User: What is the target, and where does the binder sit on it?

Reply: The target is an acylphosphatase from Actinomycetes. The site combines an exposed helix, the loops beside it and a strand near the C-terminus. All structures and binding changes discussed here are predictions, not measurements.

User: The target sequence is: MPAPTARPPLVTSRVRALVSGDVQGVGYRWFVRGLAAELGLAGSATNLPDGRVEVVLEGPDDAVAAAVTALTGPGAPGAPRDVDQQTEAPRGDADFRTG

The starting minibinder, 94 residues long, is: SDVENWTPGDIRRLLERLRALQEEVARRVLRAARAEGISDRDALEQIREFKAGIARTSSLRSLKAIADALEDEDDRDDVVSYVMDMLRKRLAAR

Backbone model:
């Protein structure tokens, strides 16, 4: 009986996303924390002085990609308008923090 | 302090701390809901769902992270806003 098609090893990626819109004071950071927990991701969500939220997500590549898509999805509180993202080298983070 | 080294007493203190913090969130949500004319029944129902979401957390490390977040005033404000957003969406969908 042939083995199932082998999947490549999980690729860890890290993304830093700057989220614009009506995203502070609306529960956006808690939303991102829940999203990360659901997808098994580490990282952070931080209110920036310019009104944006900085989101860092680290973990399996497909889960990070799904999380980034959800940052402006129908479940997101407030009115996220734009995401400016940048890939970074993974750091080995194990938890999620807000700030 | 590392959760791997926690005694049963440490775990009990975390759960008591978390319960108290959840009640602080609940009081603020209820106050905010009343200010918007939302019934206590609807607000309490949404608060129950918030608590249930936390209760489904399976790891001690995650529970500690939640408690630490709820302890911080800015993070707690964000949580209250999140619960109110979910409450408003639920009512709008009726």
């Amino acid at each position: 009986m042939p083995a199932p098609t082998a999947r490549p090893p999980l690729v860890t990626s890290r993304v830093r996303a700057l989220v614009s819109g009506d995203v502070q004071g609306v529960g956006y950071r808690w939303f991102v924390r829940g999203l990360a927990a659901e997808l098994g991701l580490a990282g952070s969500a931080t209110n920036l002085p310019d009104g944006r939220v900085e989101v860092v997500l680290e973990g399996p590549d497909d889960a990070v990609a799904a999380a980034v898509t959800a940052l402006t999805g129908p479940g997101a509180p407030g009115a996220p308008r734009d995401v400016d993202q940048q890939t970074e080298a993974p750091r080995g983070d194990a938890d999620f923090r807000t700030g | 302090s590392d959760v791997e080294n926690w005694t049963p007493g440490d775990i009990r203190r975390l759960l008591e701390r978390l319960r108290a913090l959840q009640e602080e969130v609940a009081r603020r949500v209820l106050r905010a809901a009343r200010a918007e004319g939302i019934s206590d029944r609807d607000a309490l129902e949404q608060i129950r769902e918030f608590k249930a979401g936390i209760a489904r957390t399976s790891s001690l490390r995650s529970l500690k992270a939640i408690a630490d977040a709820l302890e911080d005033e800015d993070d707690r404000d964000d949580v209250v806003s999140y619960v109110m957003d979910m409450l408003r969406k639920r009512l709008a969908a009726r």

What does S81T do in the first round?

Reply: Predicted binding is reduced. Ser81, on the binder's fourth helix, hydrogen-bonds to the backbone of target Gly25 and rests against Val26. Threonine keeps only the Val26 contact, and some packing by neighbouring binder residues disappears. Its branched side chain may fit poorly so close to the target loop. The start remains the reference, the best design so far, on which each new edit is made.

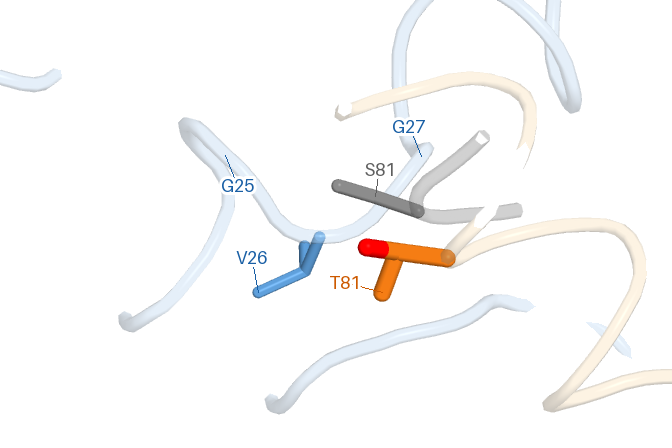
S81T beside Gly25, Val26 and Gly27, with the old side chain gray, the new one orange and target residues blue. These views use one predicted model apiece and draw its polar contacts as dashes; the text goes by what most predictions agree on, which may be fewer bonds.

User: What about Y82L, one position along?

Reply: It is predicted to bind far worse. Binder Tyr82 lies against target Gly27, Trp30, Phe31 and Pro77, bridging the helix and two loops. With leucine, the binder cannot be placed reliably. A smaller, nonaromatic side chain probably cannot cover the same surface.

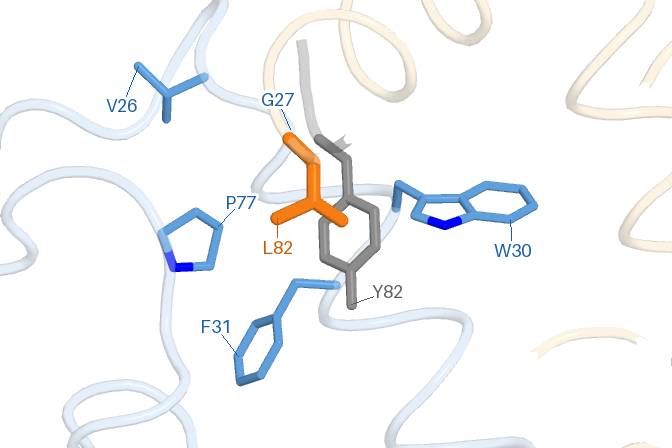
Y82L among target Gly27, Trp30, Phe31 and Pro77.

User: How does L70R fare?

Reply: Predicted binding is essentially unchanged, so the reference stays. Leu70, on the binder's third helix, touches target Trp30, whereas arginine finds no lasting partner. Binder Ala69 now meets that ring, which may offset the loss.

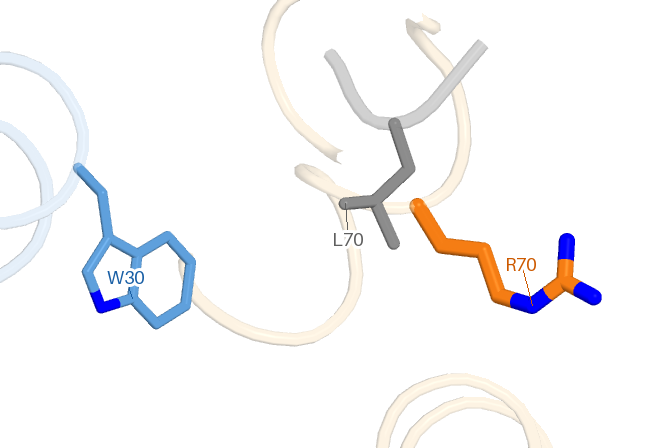
L70R near target Trp30.

User: And D85T, back on the fourth helix?

Reply: This edit is expected to help. Binder Asp85 sits against target Pro77; threonine preserves that contact and adds a hydrogen bond to the Val26 backbone. Binder Lys89 also gains a bond to the backbone of target Pro74. A small, neutral hydroxyl side chain plausibly suits these uncharged loops better than a carboxylate. D85T enters the reference.

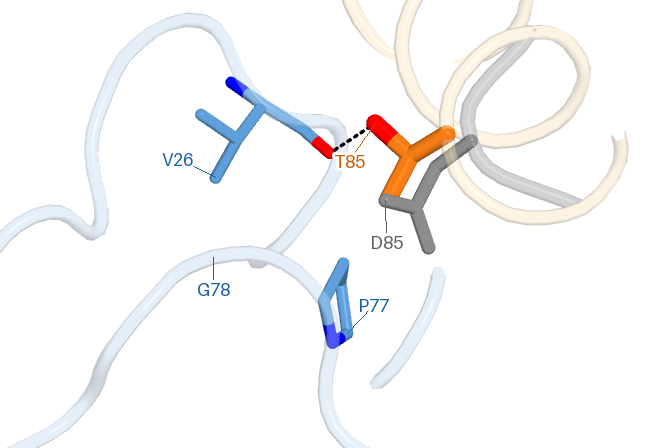
D85T with target Val26, Pro77 and Gly78.

User: What happens with T57A?

Reply: It performs about the same in silico and is not kept. Neither threonine nor alanine at this binder loop position makes a persistent target contact here, consistent with the neutral result.

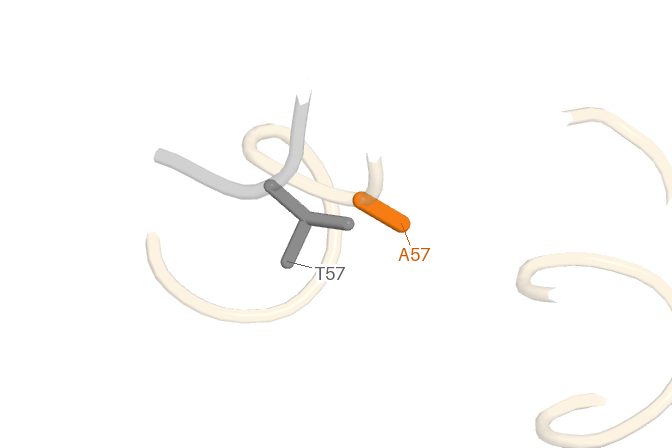
T57A, with no target residue near enough to be drawn.

User: What does D75F do?

Reply: It is predicted to impair binding. Asp75, early in the binder's fourth helix, forms a salt bridge with target Arg29 and a hydrogen bond with Thr98. Phenylalanine trades these for packing against Arg29 and Trp30. Binder Ile54 also reaches Trp30, while binder Lys89 loses its bond to target Pro74. The added nonpolar contact apparently does not repay the lost polar interactions.

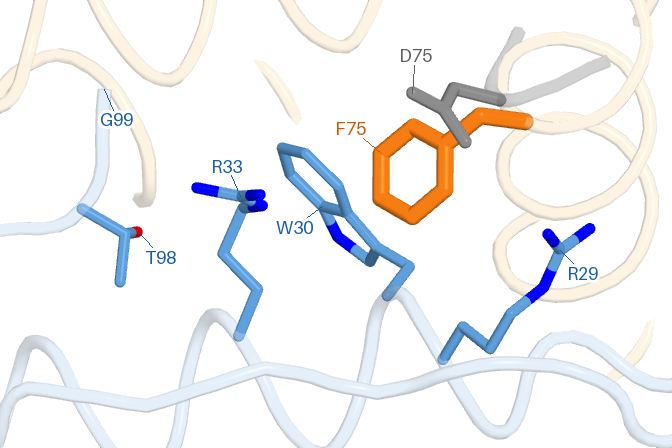
D75F near target Arg29, Trp30, Arg33 and Thr98.

User: And D74M, next door?

Reply: Predicted binding is sharply reduced. In the reference, binder Asp74 forms a salt bridge with target Arg29, which methionine only grazes. Together with the previous round, this suggests that the arginine favors negative charge on this end of the binder helix.

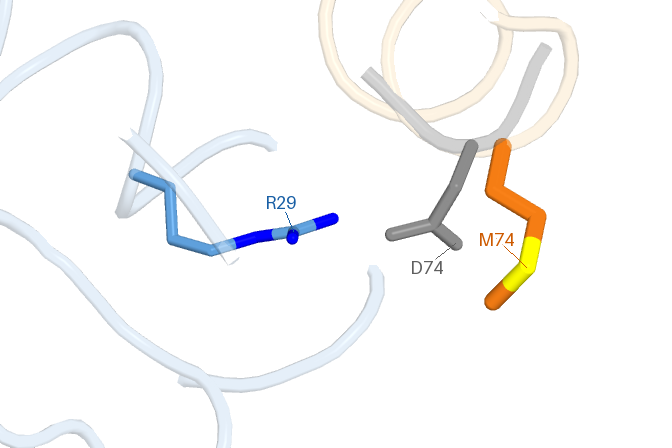
D74M beside target Arg29.

User: How does A65F compare with the reference?

Reply: It underperforms in silico. Ala65, on the binder's third helix, only just reaches target Phe96. Phenylalanine lies against Asp95 and Phe96, and its backbone hydrogen-bonds to target Arg33. These gains do not explain the result, though a large hydrophobic ring may be awkward among charged neighbours.

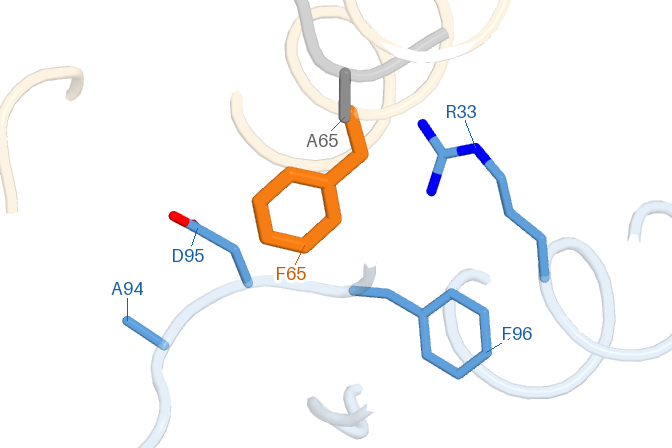
A65F with target Arg33, Ala94, Asp95 and Phe96.

User: What is the outcome for Y82V?

Reply: It is expected to hurt binding severely. The ring of binder Tyr82 covers target Gly27, Trp30 and Phe31, and the valine variant has no dependable bound arrangement. As with leucine, hydrophobicity alone seems no substitute for tyrosine's reach and flat face.

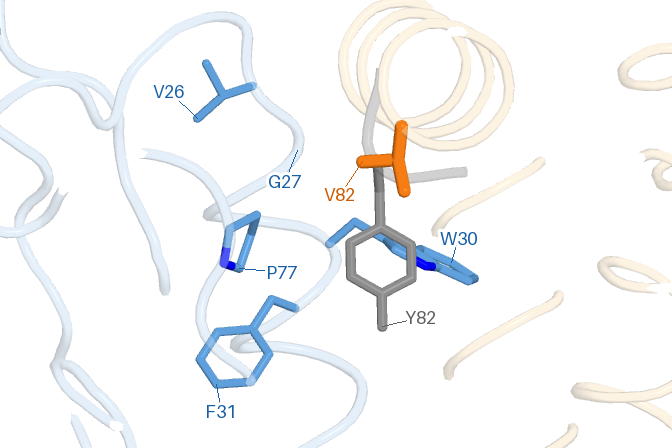
Y82V among target Gly27, Trp30, Phe31 and Pro77.

User: What about D78E and Y82Q together?

Reply: The pair is predicted to bind much worse. Binder Asp78 nestles against target Gly27 and Arg29 and hydrogen-bonds to the backbone of both, and of Trp30. A carboxylate suits such a place, where backbone amides are exposed at the start of a helix. Glutamate lengthens that side chain, while glutamine removes the ring of binder Tyr82. The resulting pose is uncertain, and the two effects cannot be separated.

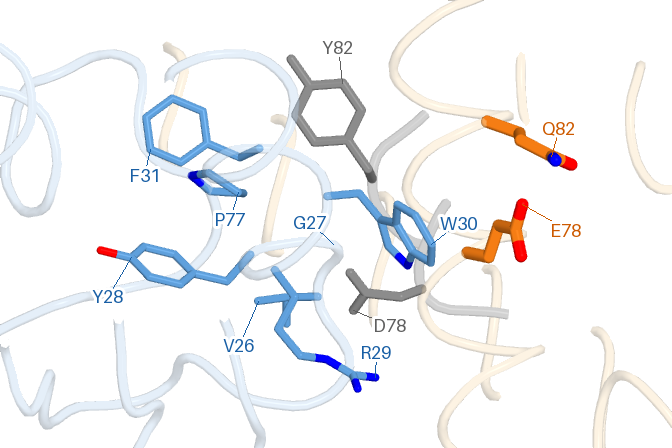
D78E and Y82Q near target Gly27, Arg29, Trp30, Phe31 and Pro77.

User: How does K89Q turn out?

Reply: There is no real change in predicted binding, and lysine stays. Lys89, farther along the binder's fourth helix, hydrogen-bonds to the backbones of target Pro74 and Ala76, while glutamine merely brushes Ala76. Those bonds may be worth little because water competes for the same groups.

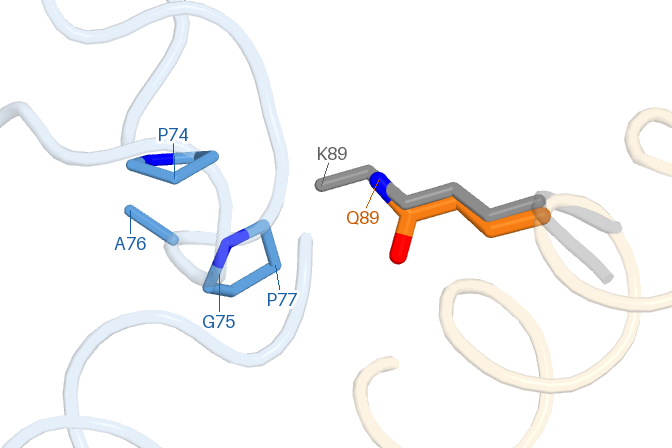
K89Q beside target Pro74, Gly75, Ala76 and Pro77.

User: What do V79A and S81A do in combination?

Reply: Predicted binding is improved. Binder Ala79 still touches target Trp30, as valine does. Where binder Ser81 rests against target Val26, alanine lightly skims Gly25, Val26 and Gly27. Farther away, binder Thr57 now contacts target Ala37, and binder Ser58 hydrogen-bonds to its backbone. Meanwhile, binder Asp75 loses its salt bridge to target Arg29, and binder Asp78 its bond to target Gly27.

Smaller side chains may let the binder settle differently, but neither edit can be credited alone. Both join D85T in the reference.

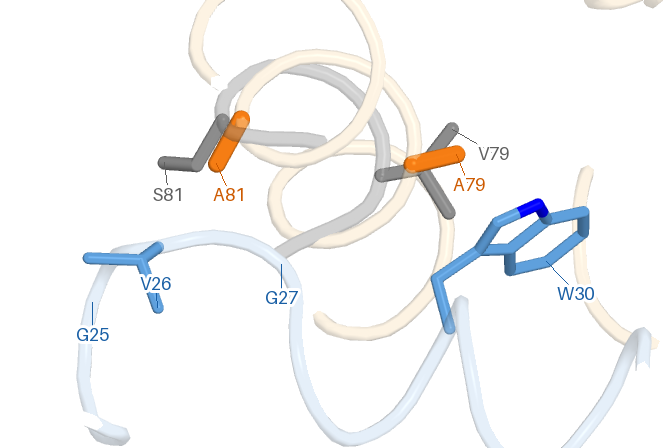
V79A and S81A with target Gly25, Val26, Gly27 and Trp30.

User: And F50Y with D78K?

Reply: This variant underperforms badly in silico. Phe50, on the binder's second helix, leans on target Trp30. Binder Asp78 bonds to the backbones of target Arg29 and Trp30 and pairs with the arginine's charge. No trustworthy pose emerges after the edits. Lysine would bring positive charge next to Arg29, a plausible cause, though tyrosine's added hydroxyl could also contribute.

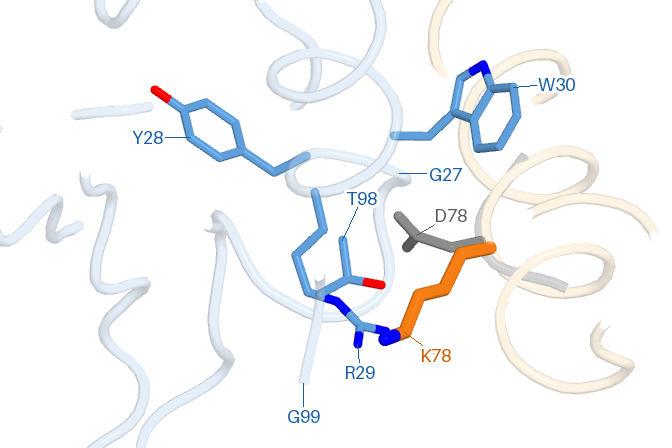
D78K, laid onto the earlier design's pose, near target Gly27, Arg29, Trp30 and Thr98.

User: What does K89A show?

Reply: Predicted binding stays about level, and the reference holds. Alanine gives up binder Lys89's hydrogen bonds to target Pro74 and Ala76 and makes no stable contact of its own. This supports the inference that those bonds add little.

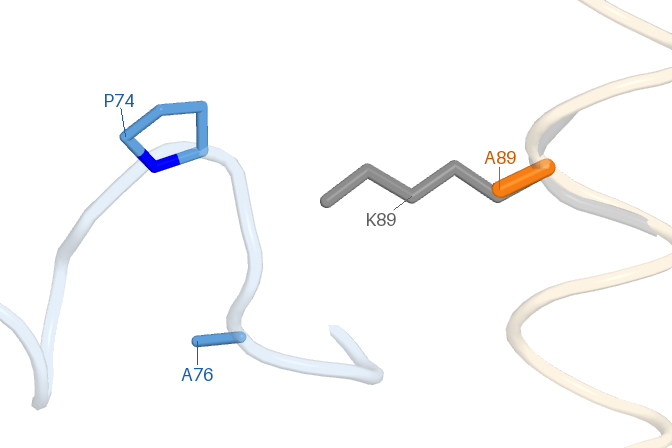
K89A near target Pro74 and Ala76.

User: How about T85V?

Reply: The edit is expected to hurt. Binder Thr85 touches target Val26 and Pro77 and hydrogen-bonds to the Val26 backbone; valine retains only the Pro77 contact. Since the two side chains have nearly the same shape, the hydroxyl is probably what matters. Distant contacts shift too: binder Thr57 and Ser58 leave target Ala37, binder Arg61 meets target Asp95, and binder Asp74 and Asp75 engage target Arg29.

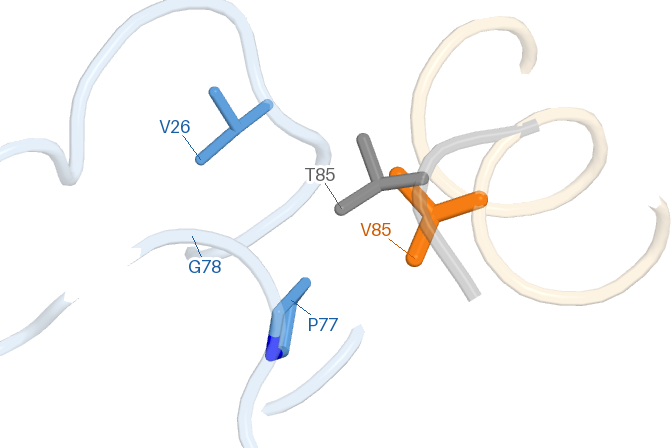
T85V with target Val26, Pro77 and Gly78.

User: What comes of D77A plus K89R?

Reply: Predicted binding is practically unchanged, so neither is carried forward. Binder position 77, on the fourth helix, has no consistent target contact as aspartate or alanine. Arginine at 89 reproduces lysine's bonds to the backbones of target Pro74 and Ala76. Binder Thr57 and Ser58 lose their hold on target Ala37 with no evident net cost.

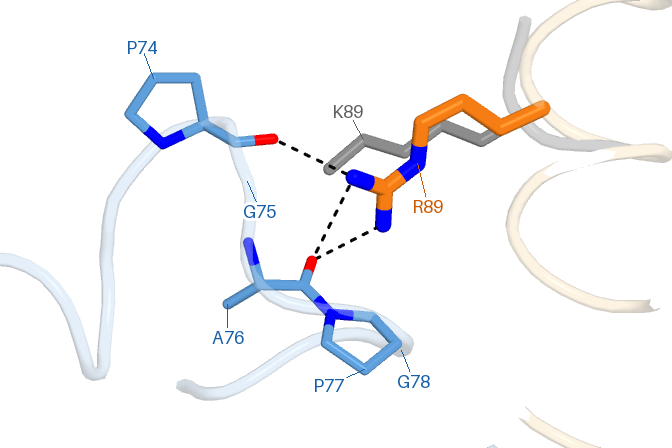
K89R beside target Pro74, Gly75, Ala76 and Pro77.

User: What does A65N do?

Reply: It outperforms the reference in silico. Binder Ala65 makes only glancing contact with target Arg33, while asparagine hydrogen-bonds to Arg33 and to the backbone of target Phe96, linking helix and strand. Considering the phenylalanine result, this spot seems to prefer a compact polar side chain to hydrophobic bulk. A65N is added to the reference.

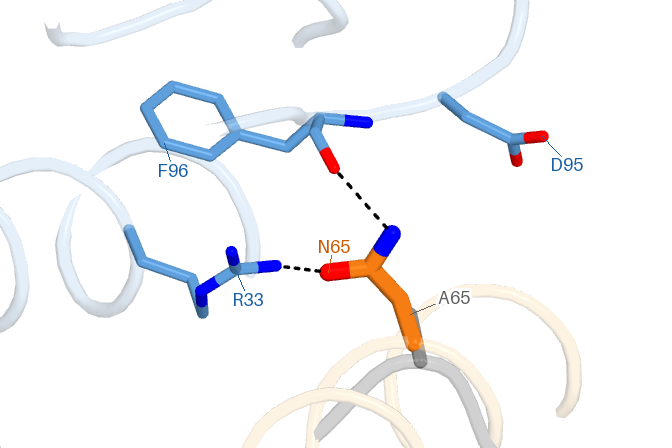
A65N with target Arg33, Asp95 and Phe96.

User: And S62L together with T85K?

Reply: They are predicted to impair binding greatly. On the binder's third helix, Ser62 contacts target Ala37, whereas leucine lies against Asp95 and Phe96. Lysine at binder position 85 keeps target Pro77 but loses the packing and hydrogen bond with Val26.

Binder Arg61 and Asn65 gain contacts with target Asp95, as does binder Ile66 with target Arg33. However, Asn65 loses its bond to Arg33, binder Arg56 its salt bridge to target Glu38, and binder Ala69 its contact with target Trp30. The missing hydroxyl echoes T85V, but either edit could be responsible.

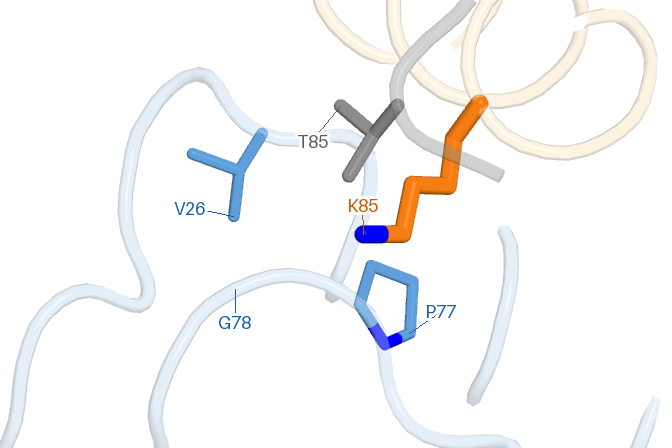
T85K near target Val26, Pro77 and Gly78.

User: Which design is best overall?

Reply: The one carrying A65N, V79A, S81A and D85T. It is predicted to bind far better than the start, with a confidently modelled interface.

Its sequence is: SDVENWTPGDIRRLLERLRALQEEVARRVLRAARAEGISDRDALEQIREFKAGIARTSSLRSLKNIADALEDEDDRDDAVAYVMTMLRKRLAAR

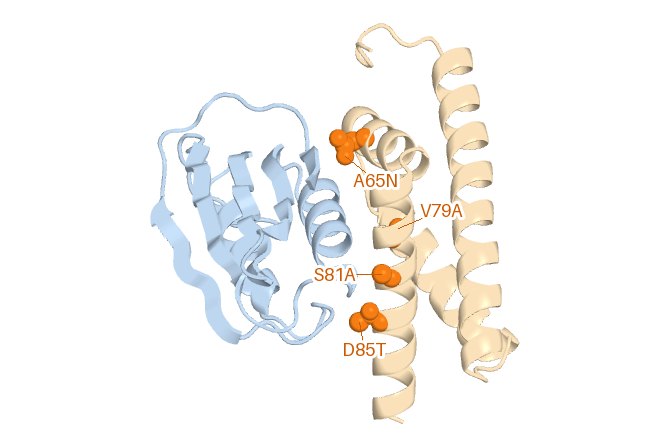
The whole final complex, with the target pale blue, the binder pale orange and side chains that differ from the start as orange spheres.

User: So what does this target want from a binder?

Reply: The predictions favor a nonpolar cradle around target Trp30, formed by binder Phe50, Ile66, Ala69, Leu70, Ala79 and Tyr82. The aromatic ring at 82 appears central, also reaching target Gly27, Phe31 and Pro77. Toward target Arg29, Arg33 and Thr98, they favor aspartates at binder positions 74, 75 and 78, although Asp74 has no steady contact in the final model and the evidence for Asp78 comes from paired edits.

On either side, they favor compact hydrogen-bonding groups: threonine at binder position 85 for the target's Val26 backbone, and asparagine at 65 for its Arg33 and Phe96. Alanines at binder positions 79 and 81 are favored as a pair, while 57, 70, 77 and 89 tolerate the replacements tried.

The predictions argue against giving up the ring at 82, removing the acidic cluster's charges or dropping the hydroxyl at 85, and against placing branched threonine at 81 or bulky phenylalanine at 65.